# Side-chain choices in a minibinder against serine acetyltransferase

The starting design was a 65-residue minibinder with two main helices, and it had no reliably predicted position on its target, serine acetyltransferase from Staphylococcus aureus. All structures and outcomes here were predicted by computation and have not been checked experimentally.

Target sequence: MLKRMRDDIKMVFEQDPAARSTLEVITTYAGLHAVWSHLIAHKLYNQKKYVAARAISQISRFFTGIEIHPGAKIGKRLFIDHGMGVVIGETCTIGDNVTIYQGVTLGGTGKERGKRHPDIGDNVLIAAGAKVLGNIKINSNVNIGANSVVLQSVPSYSTVVGIPGHIVKQDGVRVGKTFDHRHLPDPIYEQIKHLERQLEKTRNGEIQDDYII

Starting design: SPDEEADAEAAFAKEIVRQLQRMLAASSSRANSPALAFLIAQLQTFIEDDAEEQIPLRAERRRQQ

The predicted pose of the binder on its target:
Amino acid sequence: MLKRMRDDIKMVFEQDPAARSTLEVITTYAGLHAVWSHLIAHKLYNQKKYVAARAISQISRFFTGIEIHPGAKIGKRLFIDHGMGVVIGETCTIGDNVTIYQGVTLGGTGKERGKRHPDIGDNVLIAAGAKVLGNIKINSNVNIGANSVVLQSVPSYSTVVGIPGHIVKQDGVRVGKTFDHRHLPDPIYEQIKHLERQLEKTRNGEIQDDYII
Amino acid sequence: SPDEEADAEAAFAKEIVRQLQRMLAASSSRANSPALAFLIAQLQTFIEDDAEEQIPLRAERRRQQ
Repeated sequence: MLKRMRDDIKMVFEQDPAARSTLEVITTYAGLHAVWSHLIAHKLYNQKKYVAARAISQISRFFTGIEIHPGAKIGKRLFIDHGMGVVIGETCTIGDNVTIYQGVTLGGTGKERGKRHPDIGDNVLIAAGAKVLGNIKINSNVNIGANSVVLQSVPSYSTVVGIPGHIVKQDGVRVGKTFDHRHLPDPIYEQIKHLERQLEKTRNGEIQDDYII
Repeated sequence: SPDEEADAEAAFAKEIVRQLQRMLAASSSRANSPALAFLIAQLQTFIEDDAEEQIPLRAERRRQQ
């Protein structure tokens, strides 16, 4: 654990030019506190001391605003920047050199038992407020844009944005920016557009059409 | 050596704990004192766990003369 702590401090100096001293980094970087608390909680979890593990995790959440379930498996040099509102679920795995910003959720989509949370590869950046949900794989060298909702596995070297998340760059090349219509037949797509127009009329229909002069 | 490296890391962590304890004593009336106390307890746990992990590793290294 001491070697991990030293490597994490070194990582902060490498990633944040505002970091000025070791004491400043140790005392003021909530993301480090959350990860270090998790190392203790995860050890207890592996010893089946579940109440103690959850208690440490919840105390850490109280002080840091970052919730990491004791069951989560976390690789080296996880950088949680700002951190408030981050949630990492029980069956998550996170590789090495991952960066997570505030408000990110690595969670489930239902009441499944067992493996139900995402696996995150190496060298992944998950920008502020993004939701990565379900038993999906975010492969290595992926960037997830702010406030994206990612519900499907993402191949390596991709950039994903939007709600729902879609790939906008892969292997350094821009790709389509819109929902993939190839999975919707044209008649179904037109029905969806029709329903959208009807919902807008209902939402704005304070005046009935038969009263319009 | 691995034993010397482990001793250096433990000494570094103990020095950090001493400095944090001085900060805690100086800031006893601040809202951040419970957070600082929790951080100190975590680092002390790391120091204790590392010392426990080193016992069998030092013994194994002595057997491999």

Each variant was made from, and compared with, the working design, meaning the best sequence up to that point. Mutations always refer to the binder, and target residues are identified as such.

## 1. F38→W

F38→W, in helix 2, reduced predicted target engagement relative to the working design. Tryptophan kept the position aromatic while adding bulk, but neither design had a dependable pose, so no particular clash could be blamed.

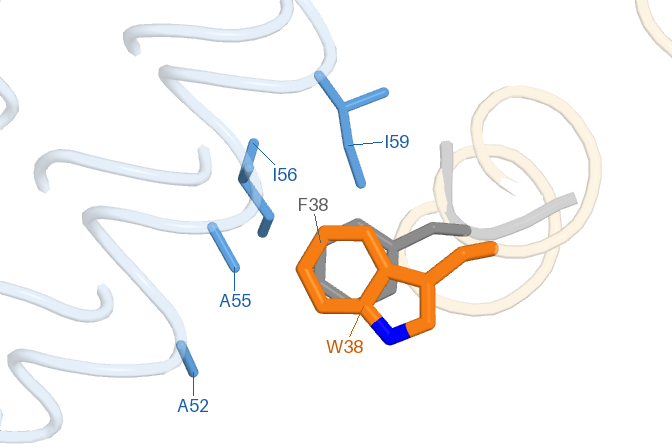
F38→W near target A52, A55, I56 and I59 (blue), with the old side chain gray, the new one orange and the old binder laid onto the new pose. In every panel, a dashed line is a polar contact in that particular model; the description keeps to bonds found in a majority of the models.

## 2. Q42→S

For Q42→S, the computed binding outlook was negative. Serine kept this helix 2 position polar but shortened its reach. With both poses uncertain, it was unclear whether that cost a contact.

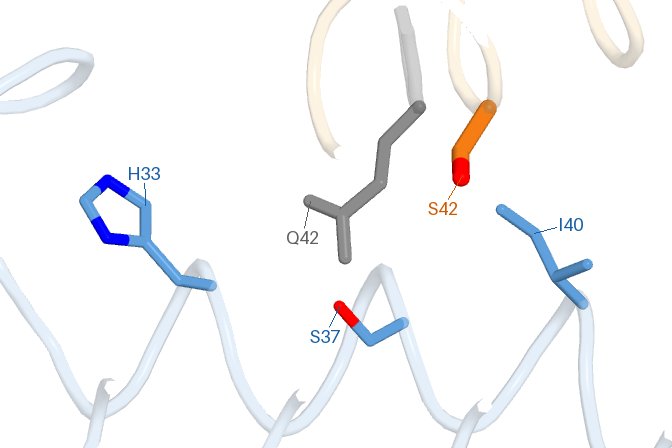
Q42→S beside target H33, S37 and I40.

## 3. D50→A

Following D50→A, the target was predicted to be bound less well. The mutation removed a negative charge and hydrogen-bond acceptor from helix 2, and the binder's placement remained unresolved.

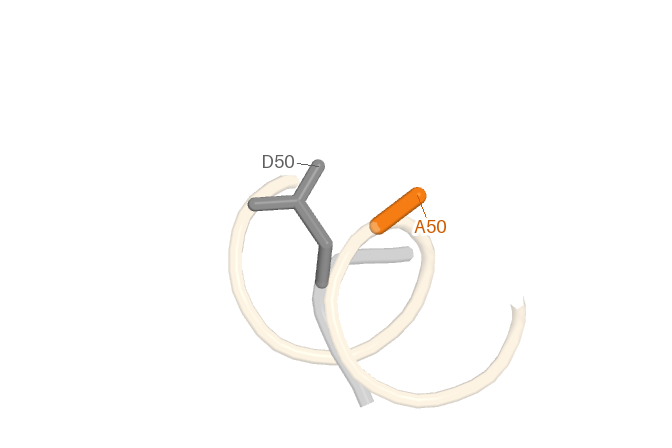
D50→A, with the old binder laid onto the new pose and no target residue near enough to draw.

## 4. L43→K

L43→K lowered modelled engagement. A charge in place of this helix 2 leucine may have disfavored burial of the side chain, although there were no trustworthy contacts to support that inference.

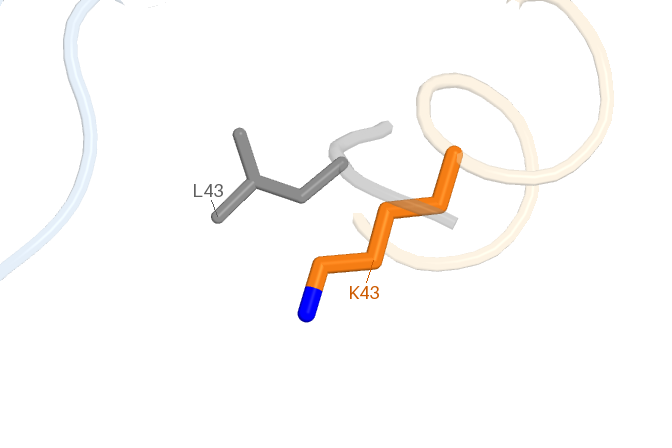
L43→K, with the old binder overlaid on the new pose and no target residue in drawing range.

## 5. F46→H

The predicted outlook for F46→H was unfavorable. Histidine put a smaller, more polar ring on helix 2. Lost hydrophobicity was a possible cause, but neither binder could be placed with confidence.

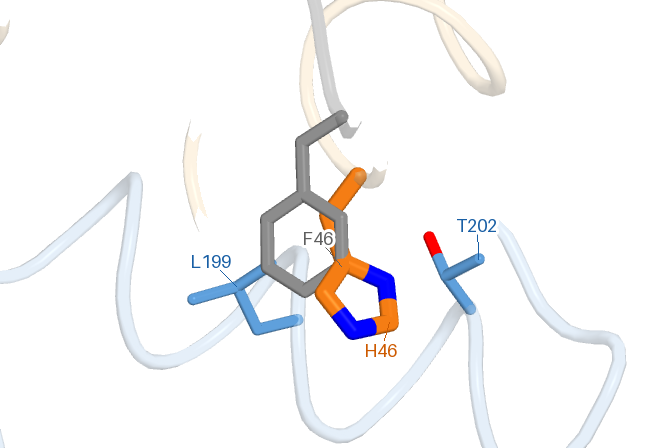
F46→H near target L199 and T202, with the old binder superimposed on the new pose.

## 6. A10→L

After A10→L, the target was expected to be bound about as well as before. The larger hydrophobic side chain on helix 1 did not settle the pose, and alanine was retained.

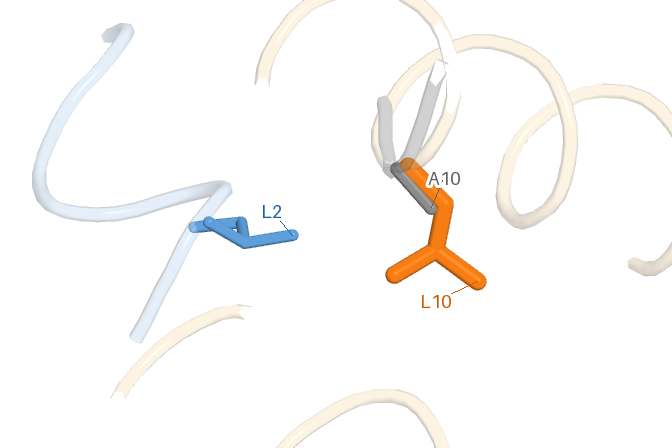
A10→L beside target L2.

## 7. Q42→Y

Q42→Y reduced predicted engagement. A large aromatic residue had now fared poorly here, as had a small polar one, perhaps because glutamine's length and flexibility mattered. The pose was still too uncertain to tell.

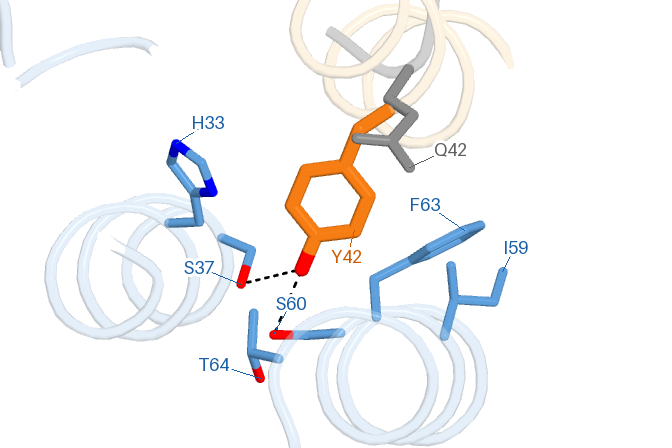
Q42→Y among target H33, S37, I59 and F63, with the old binder laid onto the new pose.

## 8. F38→N and L43→W

For F38→N together with L43→W, the computed binding outlook was negative. Helix 2 lost an aromatic ring at one position and gained a bulky one at another. No reliable interface emerged, and the two effects could not be separated.

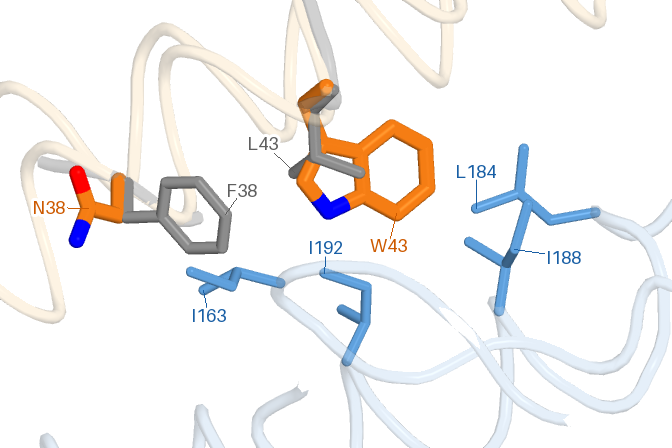
F38→N and L43→W with target I163, L184, I188 and I192, the old binder overlaid on the new pose.

## 9. P34→K

Following P34→K, predicted binding was worse. Proline can favor the start of a helix, so its loss may have affected helix 2, but no dependable contacts explained the result. The starting sequence remained the working design.

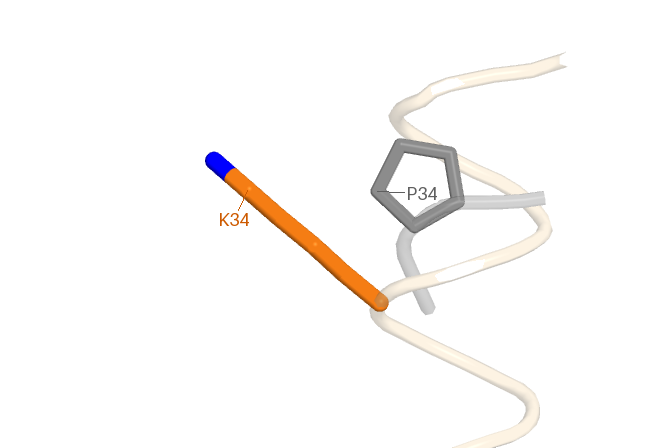
P34→K, with the old binder superimposed on the new pose and no target residue close enough to show.

## 10. F46→L

F46→L improved predicted engagement and was carried forward. The previously unplaced binder now had a confident pose, with L46 on helix 2 resting against target M1, M5, L39 and I40.

These methionines and branched side chains formed a hydrophobic patch. Leucine probably fitted it better than the rigid phenylalanine ring, while keeping the nonpolar character that histidine had given up.

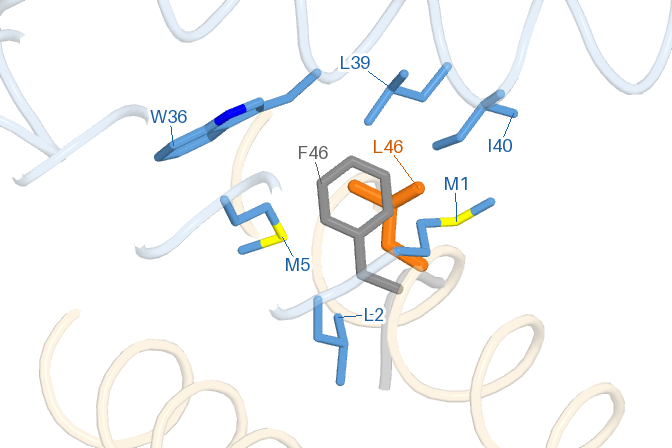
F46→L among target M1, L2, M5, W36, L39 and I40.

## 11. E9→Y

The modelled outlook for E9→Y was strongly negative. E9 on helix 1 had lain against target K3, whereas the tyrosine variant lost its defined pose. A bulky aromatic ring may have suited this positively charged neighborhood poorly.

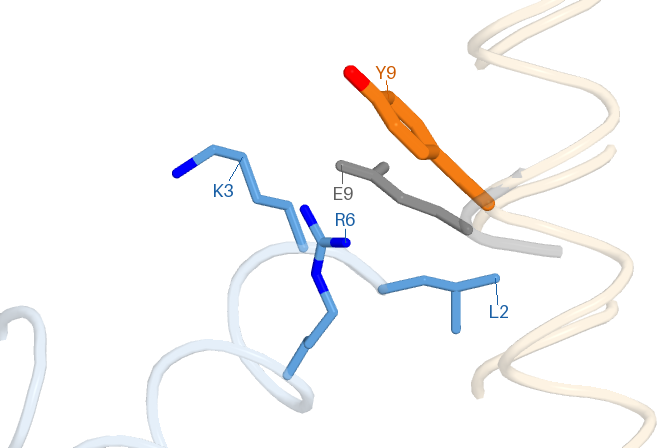
E9→Y near target L2, K3 and R6, with the variant laid onto the earlier design's pose.

## 12. A10→M

After A10→M, the target was predicted to be bound far less well. A10 on helix 1 had only grazed target L2, and with methionine the binder could no longer be placed reliably. Crowding was one possibility. Leucine had been neutral here, but in a design with no settled pose to lose.

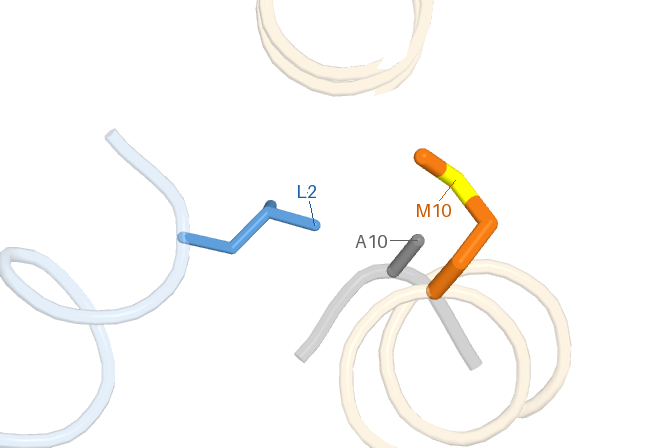
A10→M next to target L2.

## 13. D49→F

D49→F greatly improved predicted engagement and joined the working design. On helix 2, D49 had contacted target K43 and formed a salt bridge with it. Phenylalanine gave up that bridge but still lay against K43, and also reached target M1 and I40. Nearby, binder D50 gained a hydrogen bond to the backbone of target M1, while binder L46 lost contact with that residue.

Covering hydrophobic surface, possibly including the lysine's carbon chain, was apparently worth more than the charge pair.

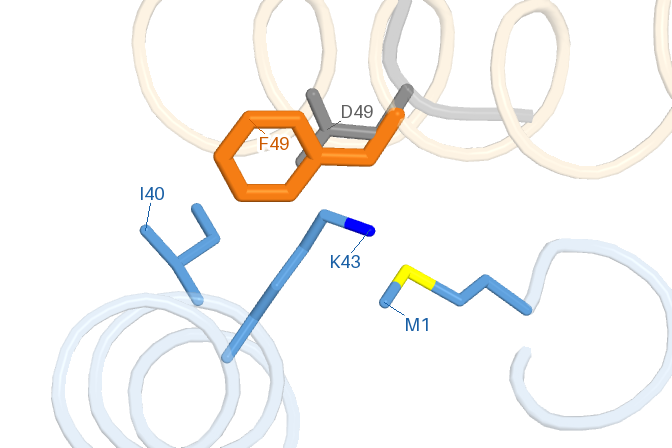
D49→F beside target M1, I40 and K43.

## 14. I47→Y and E52→D

For I47→Y with E52→D, both on helix 2, the computed outlook was much worse. I47 had rested on target L2 and E52 had just brushed target K43, but the variant had no dependable pose. Tyrosine may have been too large, or aspartate too short. Neither mutation was tested alone.

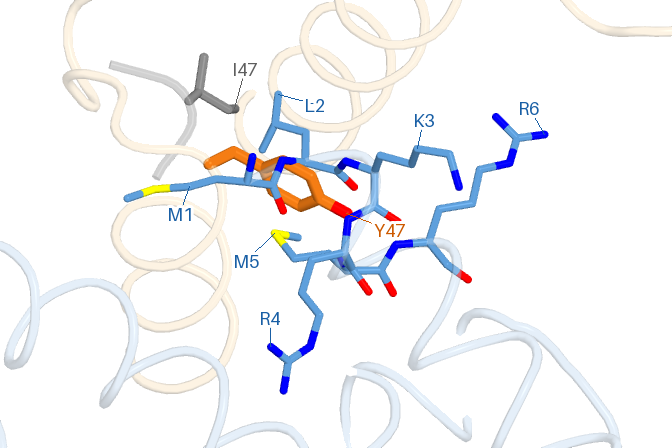
I47→Y near target M1, L2, K3 and M5, with the variant overlaid on the earlier design's pose.

## 15. Q42→M

Following Q42→M, expected binding was about the same, so glutamine stayed. Q42 had touched target I40, and methionine extended this to target H33, W36 and S37. Binder L39 also met target T27, and binder E53 gained a hydrogen bond to the backbone of target M1. The broader contacts brought no clear advantage.

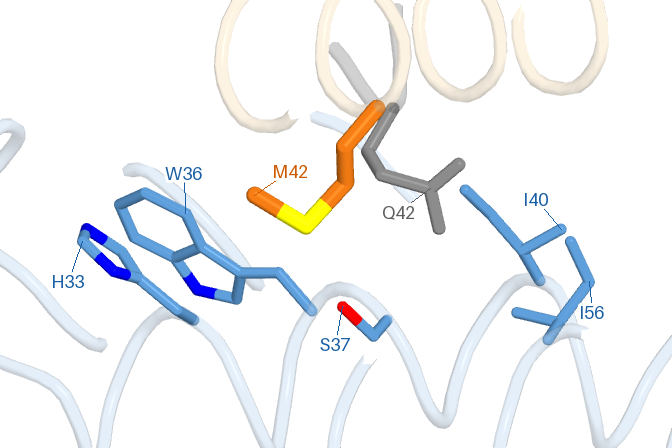
Q42→M among target H33, W36, S37, I40 and I56.

## 16. E9→N and A13→F

E9→N with A13→F improved modelled engagement, and both helix 1 mutations were kept. E9 had contacted target K3 and formed a salt bridge with target R6. Asparagine instead lay against R6 and hydrogen-bonded to it. A13 had reached only target L2, whereas phenylalanine spread across target L2, M5, R6, I9 and W36.

Elsewhere, binder E5 gained a salt bridge with target K3, binder F12 met target R6, and binder L46 regained target M1, while binder L43 lost target M5. The new ring plausibly filled hydrophobic space while asparagine preserved a polar partner for arginine, but neither could be credited separately.

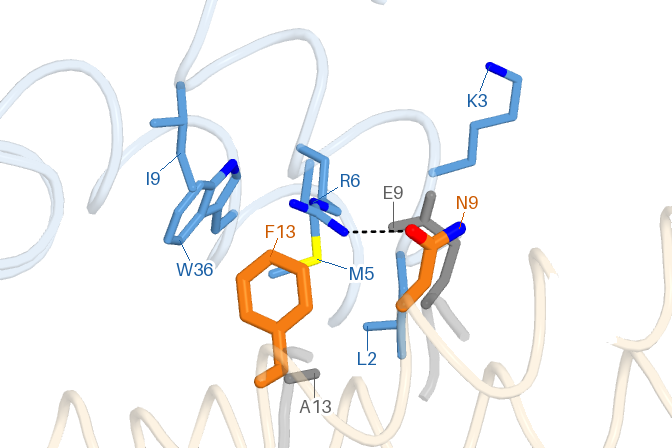
E9→N and A13→F with target L2, K3, M5, R6, I9 and W36.

## 17. F38→Y and D50→R

The predicted outlook for F38→Y with D50→R was strongly negative. F38 had nestled against target I59, S60 and F63. Tyrosine lost the S60 contact and formed a hydrogen bond to target S37. D50 had hydrogen-bonded to the backbone of target M1 and L2, whereas arginine merely leaned on L2.

Binder N9 and L20 gained contacts with target L2 and L23, respectively. However, the links from binder E5 to target K3, binder L39 to target H33 and binder E53 to the backbone of target M1 disappeared. Reversing a charge beside the target's amino terminus could explain the decline, though the tyrosine hydroxyl may also have contributed.

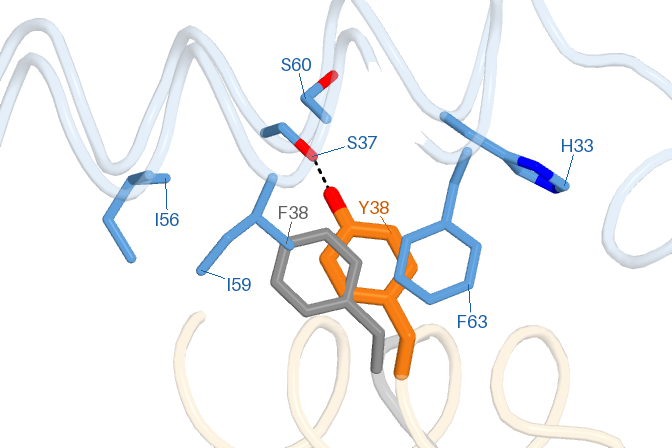
F38→Y among target H33, S37, I56, I59, S60 and F63.

## 18. Q42→M

With Q42→M applied to the updated working design, the target was predicted to be bound about equally well, and the mutation was not kept. Glutamine now hydrogen-bonded to target S37 as well as touching target I40. Methionine replaced that bond with packing across target H33, W36, S37 and I40, while binder L39 lost target H33. The gains and losses may have cancelled.

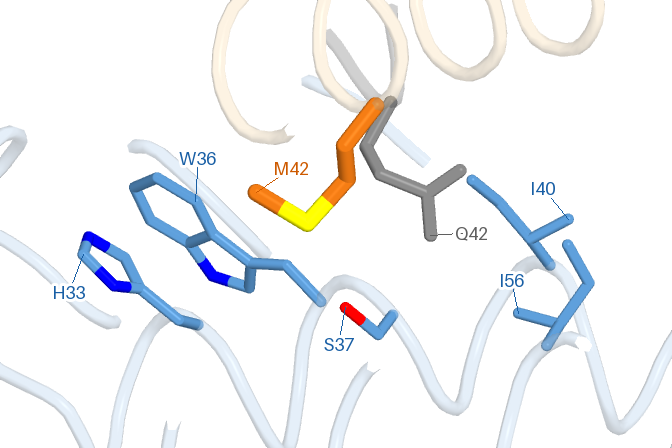
Q42→M beside target H33, W36, S37, I40 and I56.

## The final design and what the target favors

The best design overall was variant 16, which carried E9→N, A13→F, F46→L and D49→F. It ranked far above the start and had a confidently predicted interface.

Final design: SPDEEADANAAFFKEIVRQLQRMLAASSSRANSPALAFLIAQLQTLIEFDAEEQIPLRAERRRQQ

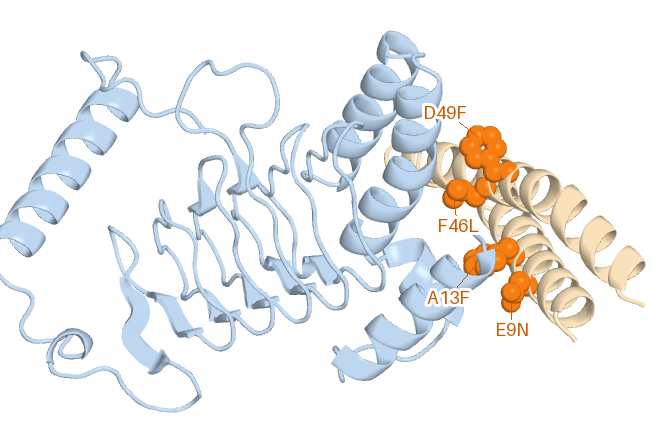
The whole final complex, with the target pale blue, the binder pale orange and side chains that differ from the start as orange spheres.

The predictions favored a hydrophobic face spanning both binder helices. On helix 2, this meant leucine at 46 against target M1, M5, W36, L39 and I40, and phenylalanine at 49 against target M1, I40 and K43. Binder P34, A35 and F38 covered target F63, with binder L39, L43 and I47 continuing the nonpolar surface. On helix 1, F12 and F13 lay against target R6 and I9, and I16 met target I26.

Around this face, the favored design placed polar partners. Binder E5 and E52 paired with target K3 and K43, respectively, and binder N9 hydrogen-bonded to target R6. The acidic binder residues D50 and E53 engaged the backbone at the target's amino terminus. Binder position 42 accepted either glutamine or methionine, both long and flexible.

The predictions argued against histidine or phenylalanine at binder position 46, lysine at 34 or 43, tryptophan at 38, serine or tyrosine at 42, tyrosine at 9, methionine at 10 and alanine at 50. Several of these verdicts came from designs without a settled pose, and Y38, N38, W43, Y47, R50 and D52 were disfavored only as members of pairs. Overall, the predictions favored well-fitted nonpolar side chains with polar partners around them, and extra bulk or extra contacts alone did not ensure a better design.